User: The site I'm looking at poses a mixed problem. Its middle is greasy, with phenylalanine, isoleucine, proline and an exposed tryptophan, while arginines, histidines and bare backbone groups sit around it and want polar partners. A binder has to fill the first without burying unpaired charge, and still satisfy the second. The target is a toxin from Jannaschia aquimarina, possibly just one domain of it, and the binder is a nanobody. Both are numbered sequentially along the chain shown.
Target sequence: MGERWTLTQRAEGDLADIWRFGVRKWSIEQADRYQDAILDVLDMLGRHPGIAPRRDHLLPGLRAFPHASHVIFYRATDPDRGGIEILRIGHGRQDWSALIR
Starting binder, the first incumbent: EVQLVESGGGVVQPGGSLRLSCAASGSIRNPEMMAWYRQAPGKQRELVALITSDGQTASADSVKGRFTISRVNAKDTVYLQMNSLRPEDTALYYCYMNPVVNNRFEEYWGQGTLVTVSS

The two are predicted to dock like this:
């Protein structure tokens, strides 16, 4: 019910880049639909923060969740704030270590 | 080579039920998540339901309470029980599995099974 996820500045840029690519590849309408689908997945991850396995070797607390051709990188936030923080949204073909600092 | 094979699609009236199944033809090493996606004509593929290797499940709000995902541990087989079907559930349903190799997800998709809900 409350706020379940937030985006870092880099993740906001990632989402915008995915949208812009979708506009060129498909249409504004289809890009909007794909973005809505991503946002729905973010909502689900906020309700189930522990659903993806931890990737602590890349960054402590990091989790990686695949959605279609993309990967959503996130971590759980403070329990008192609830939800998750989305760190990056990358393409599935990309090396995870290159995406995570 | 691993193939995902869906079955159980068909034509059904509103309010009806169908059970989809998906099996891997070979061994998928460490499939951390198994899921069903669906795609209606002219639309984007959307996540319907998922089940993790440790048995956690989640589903889209549009199907919550109506669809149940399950798996058989002895083989990489996943099921989607669809109840109280509605015309808006009409779509091609895809099985999806995602083993992790070298810090990457290897996405495997089935060819899809068609579900048509119409009076």
């Amino acid at each position: 019910m409350g706020e379940r996820w937030t985006l870092t500045q880099r993740a906001e840029g990632d989402l915008a880049d995915i949208w812009r690519f979708g506009v060129r590849k498909w249409s504004i309408e289809q890009a909007d639909r794909y973005q809505d689908a991503i946002l729905d997945v973010l909502d689900m991850l906020g309700r189930h923060p522990g659903i993806a396995p931890r990737r602590d070797h890349l960054l402590p607390g990091l989790r990686a969740f695949p959605h279609a051709s993309h990967v959503i990188f996130y971590r759980a936030t403070d329990p008192d704030r609830g939800g998750i923080e989305i760190l990056r949204i990358g393409h599935g073909r990309q090396d995870w270590s290159a995406l995570i600092r | 080579e691993v193939q995902l094979v869906e079955s159980g699609g068909g034509v059904v009236q509103p309010g009806g039920s169908l059970r989809l199944s998906c099996a891997a033809s070979g061994s998928i090493r460490n499939p951390e998540m198994m899921a069903w996606y669906r795609q209606a004509p002219g639309k984007q593929r959307e996540l319907v339901a998922l089940i993790t290797s440790d048995g956690q499940t989640a589903s889209a709000d549009s199907v919550k309470g109506r669809f149940t995902i399950s798996r058989v541990n002895a083989k990489d087989t996943v099921y989607l029980q669809m109840n109280s079907l509605r015309p808006e559930d009409t779509a091609l349903y895809y099985c999806y599995m995602n083993p992790v190799v070298n810090n990457r997800f290897e996405e495997y998709w089935g060819q899809g099974t068609l579900v048509t809900v119409s009076s």

Expert: One caution before we begin: every structure and every binding result discussed here comes from a structure prediction model, not from an experiment. Whether any of these designs really binds is unknown.

User: Start with F105W in CDR3. The binder's F105 nestles among the target's A64, P66, V71 and W96. What's the predicted binding outcome of this swap?

Expert: A large reduction is predicted, so the incumbent stays. The model finds no dependable placement for the mutant, which leaves no new contacts to read. Tryptophan is also aromatic but bulkier, so it may simply be too big for the space phenylalanine fills.

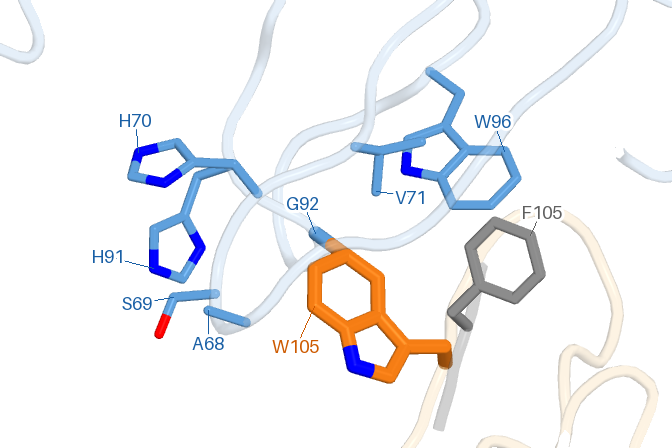
Close-up of F105W, with the old side chain in gray, the new one in orange and target residues including A68, V71, G92 and W96 in blue. Each close-up shows one of several predicted models, with close polar atoms joined by dashes; a bond that most other predictions lack is treated as absent in the text.

User: Next, N103D with E107L, both in CDR3. The binder's N103 lies against the target's W96 and bonds to it through its own backbone; E107 only grazes A68 and S69. Would this pair be considered an affinity-maturing change?

Expert: Yes, the pair is predicted to mature affinity, and both swaps are carried forward. D103 now hydrogen-bonds to the target's H57 and touches W96, while L107 makes light contact with P66, A68 and S69. An acid beside a histidine is plausible chemistry, but the swaps came together, so neither can claim the gain.

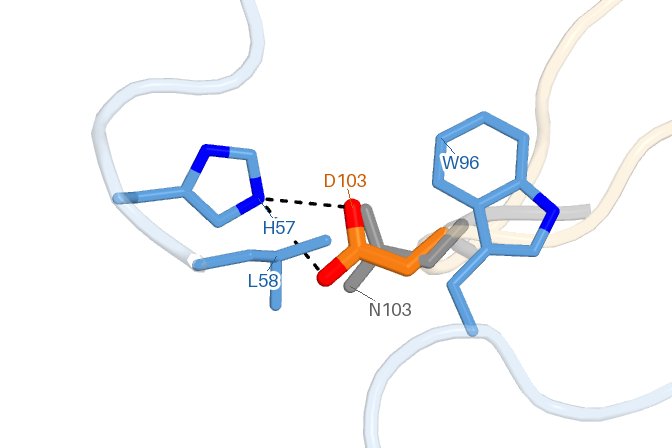
Close-up of N103D beside the target's H57, L58 and W96.

User: Now E32Q in CDR1 plus D54L in CDR2. The binder's E32 forms a salt bridge with the target's R55, and D54 has no lasting contact with the target. Describe how this mutant is predicted to bind compared with the incumbent.

Expert: It is predicted to bind much more weakly, and it is dropped. The modelled complex has no trustworthy pose, so the fate of each residue can't be followed. Glutamine has no charge to offer R55, which may matter, but D54L could equally be at fault.

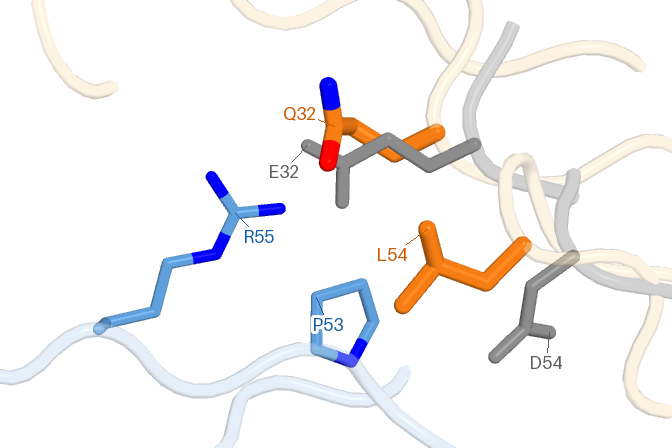
Close-up of E32Q and D54L near the target's P53 and R55.

User: What about E32L, Y96N and R104G together? E32 pairs with the target's R55. In CDR3, Y96 rests against P66 and hydrogen-bonds to the backbone of A68, and R104's side chain bonds to the backbone of R93. Is predicted binding tightened or loosened?

Expert: Loosened, and by a lot, in the prediction; the incumbent is unchanged. Again the model can't place the mutant reliably. Each swap removes a side chain that had a polar contact with the target, so their combined loss is a reasonable suspect, though the trio can't be untangled.

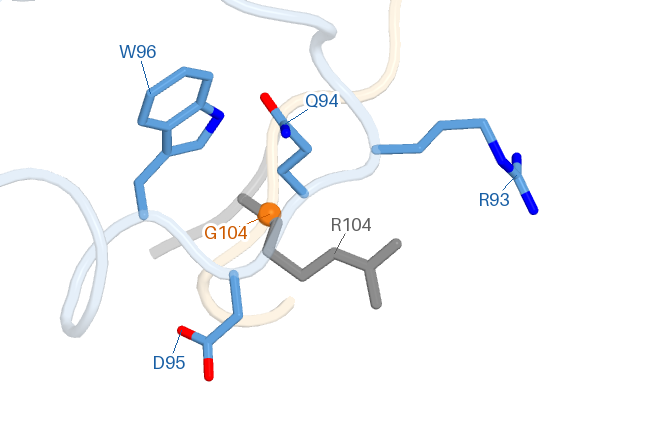
Close-up of R104G near the target's R93, Q94, D95 and W96.

User: Then take E32Q alone, with the salt bridge from the binder's E32 to the target's R55 at stake. For my report I need a short answer, if you would be so kind: what is the expected effect on binding?

Expert: Expected to diminish binding, strongly, so E32 stays. No settled pose emerges, and the contacts therefore can't show why. The plainest inference is that, in this incumbent, neutral glutamine is a poor stand-in for the negative charge facing R55.

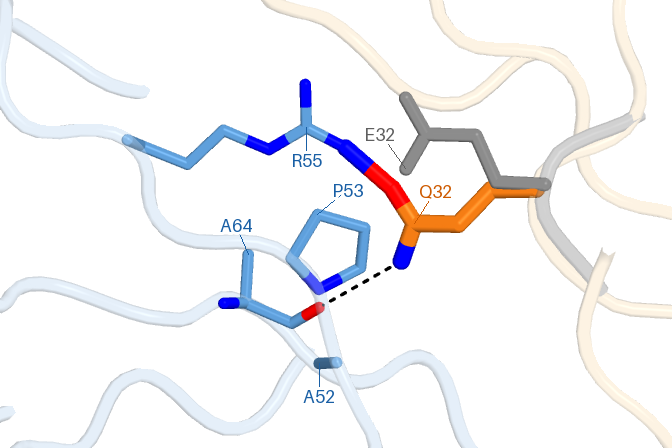
Close-up of E32Q near the target's A52, P53, R55 and A64.

User: Consider Y96M with R104Y. Y96 touches the target's P66 and bonds to the backbone of A68; R104 bonds to the backbone of R93. Assuming this mutant were built, would it beat the incumbent?

Expert: Probably not; it is predicted to fall far short and isn't kept. The model commits to no pose. Methionine can't hydrogen-bond through its side chain as tyrosine does, and tyrosine lacks arginine's charge, so either swap might be costly.

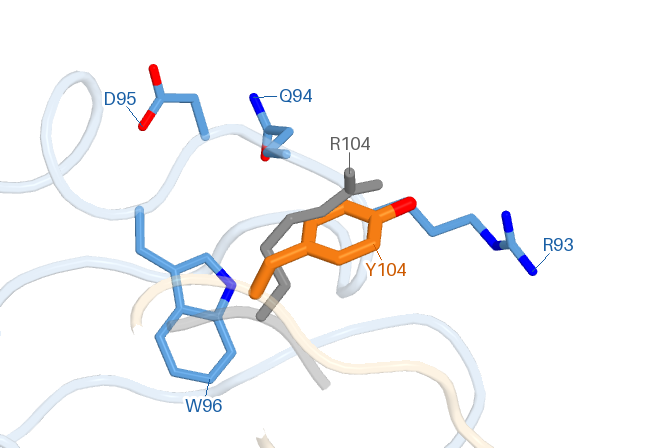
Close-up of R104Y near the target's R93, Q94, D95 and W96.

User: D103Y and L107Y, then. D103 hydrogen-bonds to the target's H57 and also touches W96, while L107 lightly meets P66, A68 and S69. What's the predicted binding outcome?

Expert: A large reduction, according to the prediction, and the incumbent holds. With no reliable placement there are no new contacts to compare. Two bulky rings replace smaller side chains here, so crowding is possible, as is the loss of the acid near H57.

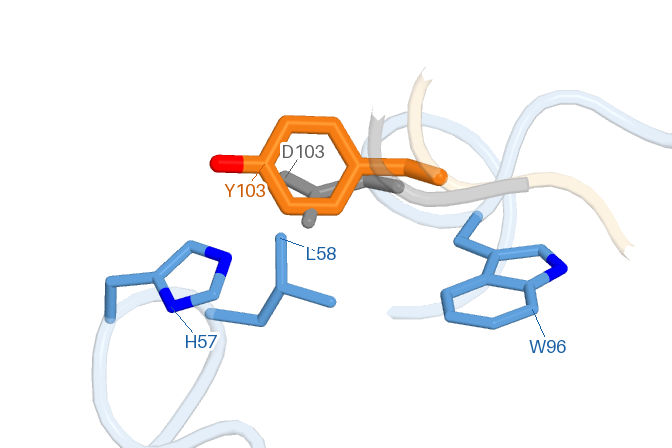
Close-up of D103Y beside the target's H57, L58 and W96.

User: Now a single swap in CDR2, T52G. The binder's T52 sits against the target's I51. Would it be considered affinity-maturing?

Expert: No, it is predicted to erode affinity badly, and T52 remains. The model offers no firm pose for the mutant. Glycine has no side chain to set against I51, which is the simplest explanation for so large an effect from so small a change.

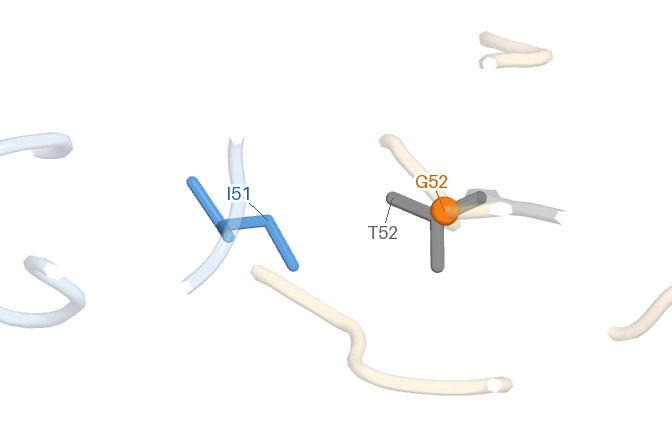
Close-up of T52G beside the target's I51.

User: Still in CDR2, T57Q. The binder's T57 just brushes the target's I51. Describe how this mutant is predicted to bind compared with the incumbent.

Expert: It is predicted to bind about as well as the incumbent, which is kept. Q57 swaps one faint contact for another, now grazing the target's H48 instead of I51. That suggests the position sits at the margin of the interface and carries little of the load.

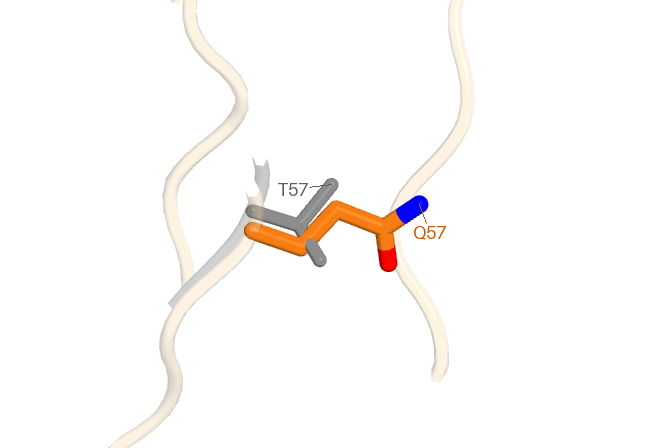
Close-up of T57Q, where no target residue is close enough to be drawn.

User: Try E32D, Y96S and D103I together. E32 has its salt bridge to the target's R55, Y96 its contact with P66 and bond to the backbone of A68, and D103 its hydrogen bond to H57. Is predicted binding tightened or loosened?

Expert: Loosened, by the model's estimate, so none of the three is adopted. D32 keeps the salt bridge to R55 and also rests on P53. S96, however, loses lasting contact with the target, and I103 gives up the H57 bond for faint touches on L58, Q94, D95 and S97. Those lost polar contacts probably outweigh small gains elsewhere, such as the binder's L47 reaching F65.

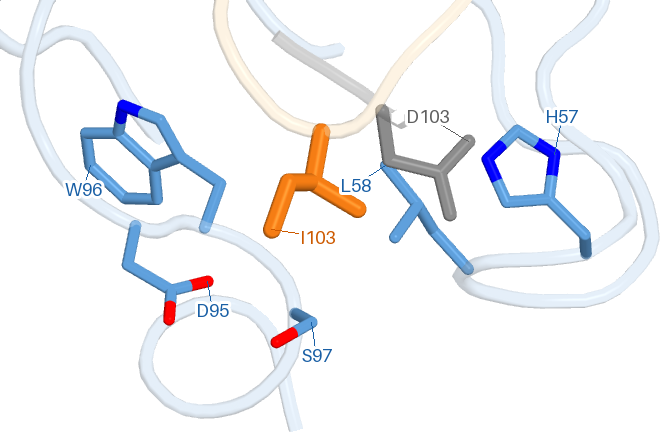
Close-up of D103I near the target's H57, L58, D95, W96 and S97.

User: Let me isolate that CDR3 position with D103S. D103 bonds to the target's H57 and lies against W96. For the same report, briefly: what is the expected effect on binding?

Expert: Expected to diminish binding, by a wide margin; D103 stays. S103 grazes the target's H57, D95 and W96 but no longer hydrogen-bonds to H57, and the binder's Q44 loses its contact with W26. Serine is shorter and uncharged, so it probably can't replace what the acid does beside H57.

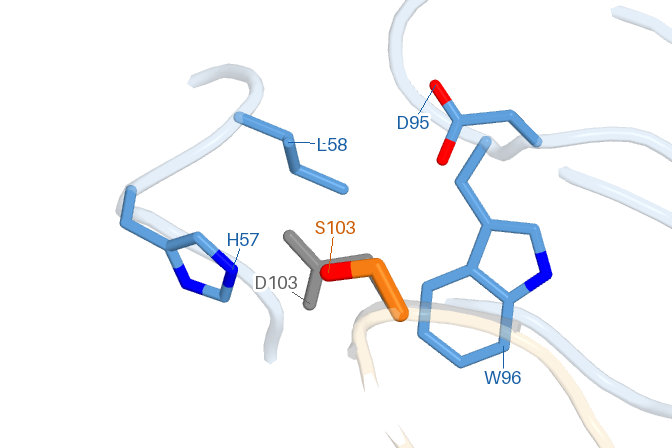
Close-up of D103S near the target's H57, L58, D95 and W96.

User: Next, T52V with T57S in CDR2. T52 sits against the target's I51, and T57 brushes the same residue. Assuming this mutant were built, would it beat the incumbent?

Expert: Probably not; it is predicted to fall short, and the incumbent stands. V52 still rests on I51 and S57 still skims it, so contacts at the swapped positions don't explain the drop. Farther off, the binder's G42 loses a backbone hydrogen bond to the target's Q30, and Q44 trades contact with W26 for a bond to Q30's backbone. Whether those shifts cause the loss is unclear.

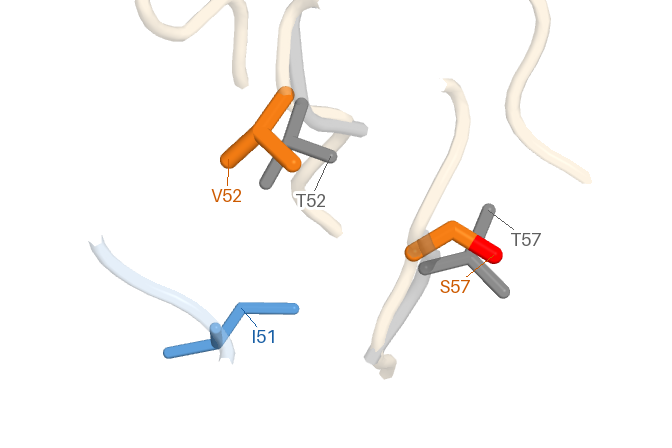
Close-up of T52V and T57S near the target's I51.

User: How about L50D, N98S and L107S? The binder's L50 lies on the target's I51 and F65, N98 on P66, and L107 lightly on P66, A68 and S69. What's the predicted binding outcome?

Expert: A large reduction is predicted, and all three are discarded. The model can't settle the mutant on the target. The likeliest trouble is L50D, which would set a charged acid against greasy I51 and F65, but the other two swaps aren't cleared.

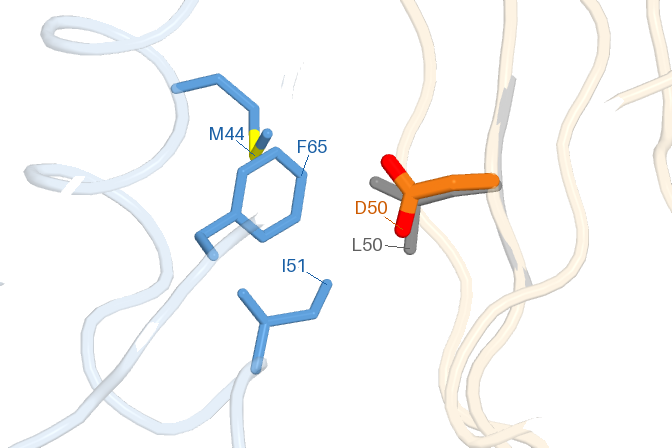
Close-up of L50D, laid onto the earlier design's pose, near the target's M44, I51 and F65.

User: A gentler set, then: L50I, V100L and L107Y. L50 touches the target's I51 and F65, V100 touches W96, and L107 lightly meets P66, A68 and S69. Would this be considered affinity-maturing?

Expert: No, the prediction is that it erodes affinity, so the incumbent remains. I50 meets the target's M44 and F65 but leaves I51. L100 reaches R55 as well as W96, and Y107 settles on A68 and G92. Meanwhile the binder's G42 and Q44 both lose hydrogen bonds to Q30. The new greasy contacts may not repay those polar losses, though no single swap can be blamed.

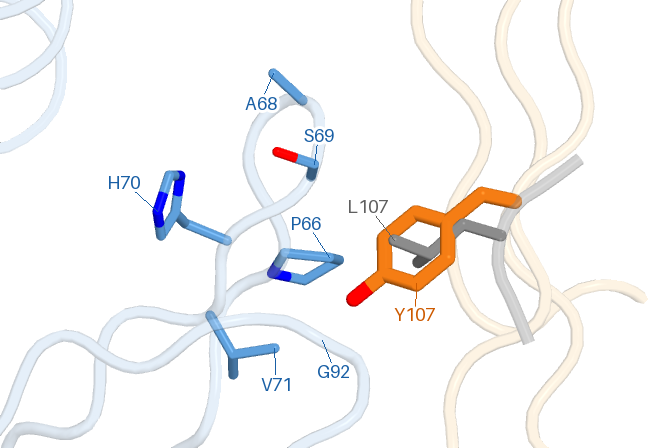
Close-up of L107Y near the target's P66, A68, S69, V71 and G92.

User: Now E32Q, Q56K and N98A. E32 has the salt bridge to the target's R55; Q56 touches I51 and bonds to the backbone of G50; N98 rests on P66. Describe how this mutant is predicted to bind compared with the incumbent.

Expert: It is predicted to bind more tightly, and it becomes the new incumbent with all three swaps. Q32 hydrogen-bonds to R55, K56 keeps both of Q56's contacts, and A98 still meets P66. The binder's F105 also gains contact with F65. So E32Q, predicted to be harmful alone, is tolerated in this company. The contacts don't say which partner makes the difference.

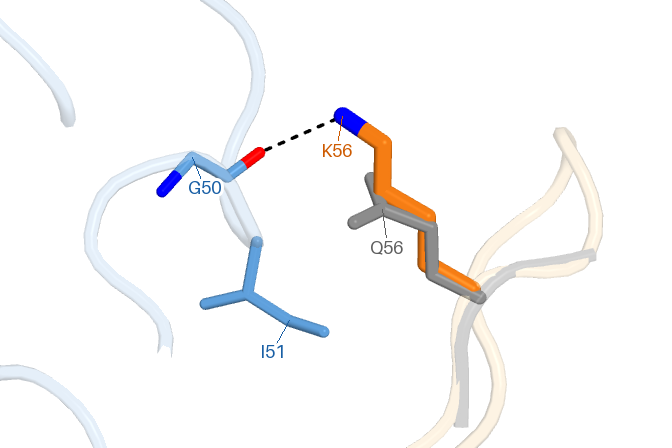
Close-up of Q56K near the target's G50 and I51.

User: From there, T52R with F105E. T52 touches the target's I51, and F105 sits among A64, F65, P66, V71 and W96. Is predicted binding tightened or loosened?

Expert: Loosened severely, on the model's reading, and neither swap is kept. No believable pose comes back. Both put a charged side chain where the binder had been meeting greasy residues, which is probably unfavorable, though their separate shares are unknown.

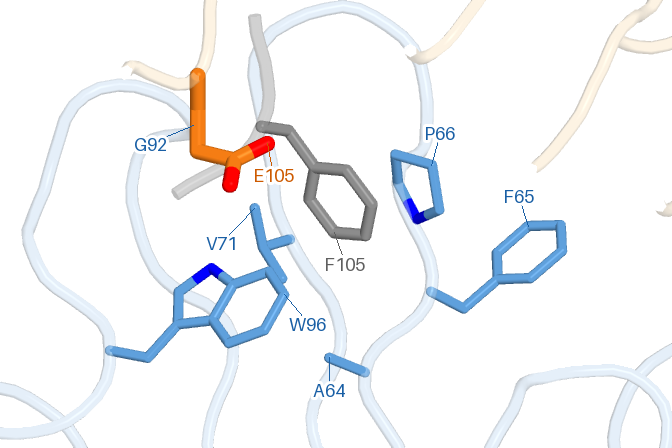
Close-up of F105E, laid onto the earlier design's pose, near the target's A64, F65, P66, V71 and W96.

User: K56F, R104Y and L107W next. K56 touches the target's I51 and bonds to the backbone of G50. In this incumbent R104 forms a salt bridge with D95, and L107 rests on S69. A short answer again, please: what is the expected effect on binding?

Expert: Expected to diminish binding greatly; the incumbent is retained. This time there are contacts to read. F56 meets the target's H48 and I51 but loses the bond to G50, Y104 moves onto W96 and gives up the salt bridge to D95, and W107 spreads over S69, H91, G92 and R93. More aromatic surface, then, but fewer polar pairings, which is a plausible reason for the loss.

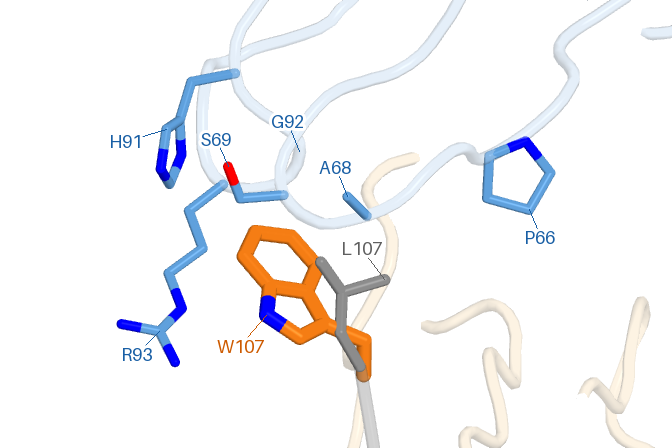
Close-up of L107W near the target's P66, A68, S69, H91, G92 and R93.

User: One swap in CDR1, M33Q. The binder's M33 lies against the target's F65 and P66. Assuming this mutant were built, would it beat the incumbent?

Expert: Most likely, yes, going by the prediction, and M33Q is carried forward. Q33 keeps contact with F65 and P66 and adds a side-chain hydrogen bond to the backbone of P66. Its neighbor Q32 also gains contact with P53 and a bond to the backbone of A64. As a lone swap, M33Q owns this gain, probably because glutamine can serve exposed backbone that methionine can't.

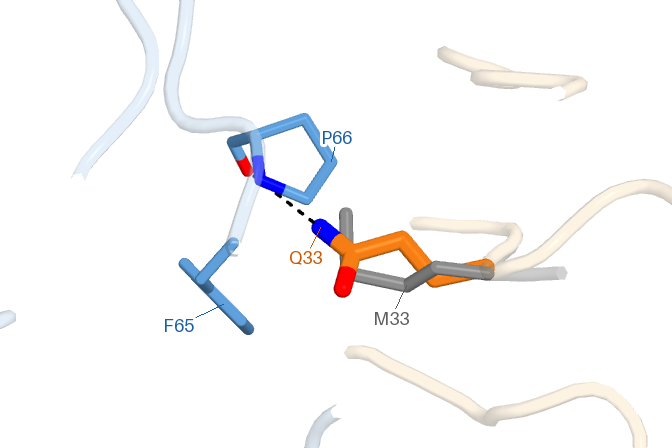
Close-up of M33Q near the target's F65 and P66.

User: And Q33I with Y96R and L107V? Q33 has the contacts you just described, Y96 touches the target's A68 and bonds to its backbone, and L107 rests on S69 and G92. What's the predicted binding outcome?

Expert: A large reduction is predicted, leaving the incumbent in place. The model gives no steady pose. Isoleucine can't make Q33's hydrogen bond to P66, which may contribute, but Y96R and L107V changed at the same time.

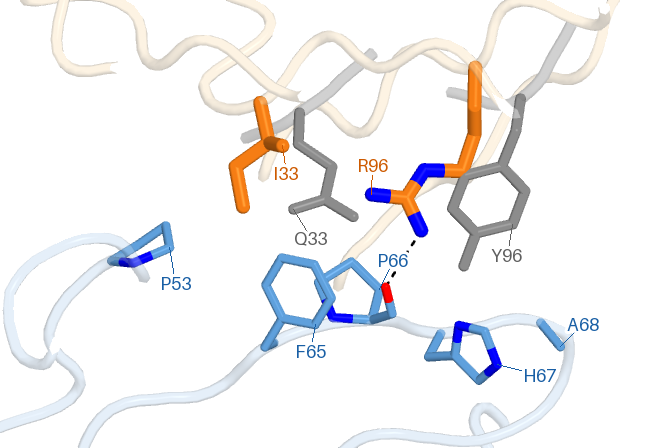
Close-up of Q33I and Y96R near the target's P53, F65, P66, H67 and A68.

User: So which design comes out on top, and what does this target want from a binder?

Expert: The M33Q mutant is the overall best, and it is predicted to bind far better than the starting design. It carries E32Q, M33Q, Q56K, N98A, N103D and E107L.
Final binder: EVQLVESGGGVVQPGGSLRLSCAASGSIRNPQQMAWYRQAPGKQRELVALITSDGKTASADSVKGRFTISRVNAKDTVYLQMNSLRPEDTALYYCYMAPVVNDRFELYWGQGTLVTVSS

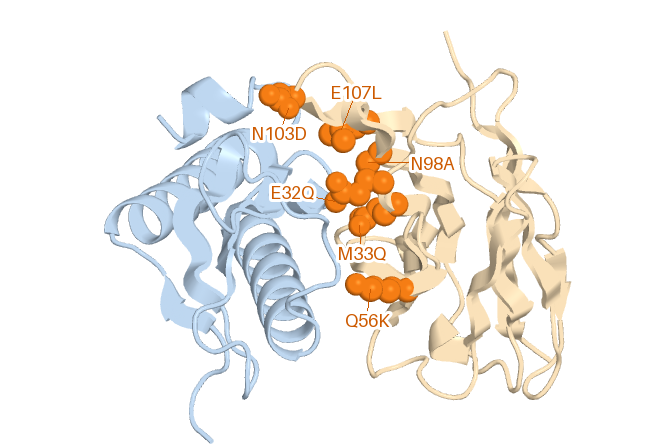
The whole final complex, with the target in pale blue, the binder in pale orange and the side chains that differ from the start as orange spheres.

The predictions favor a greasy center with polar contacts around it. At the center, the binder's F105 fills the space among the target's A64, F65, P66, V71 and W96. It seems to need an aromatic ring no larger than phenylalanine: tryptophan failed alone, and glutamate failed alongside T52R. L50 should stay greasy against I51 and F65, since aspartate and even isoleucine appeared only in losing sets. T52 is best left alone: glycine was harmful by itself, and valine and arginine lost in company.

Around that center, the predictions favor side chains that pair with specific partners. Position 103 wants an acid near H57; serine failed alone, and tyrosine and isoleucine failed in combinations. Position 33 wants glutamine, which reaches the backbone of P66. Y96, bonded to the backbone of A68, and R104, paired with D95, look worth keeping, although every swap there was tested with others. Position 56 does well with lysine, which bonds to the backbone of G50, but it arrived in a group.

Position 32 depends on context. Glutamine was harmful alone, yet it is part of the best design, where it meets P53, R55 and the backbone of A64. Position 107 seems content with leucine, as tyrosine, serine, tryptophan and valine all sat in losing sets, while position 57 tolerates change.

What to avoid, then, is charge set against the greasy center, extra bulk in the space F105 fills, and trading a polar pairing for more greasy surface. The predictions repeatedly disfavor all three, though combined swaps leave some of the blame unassigned.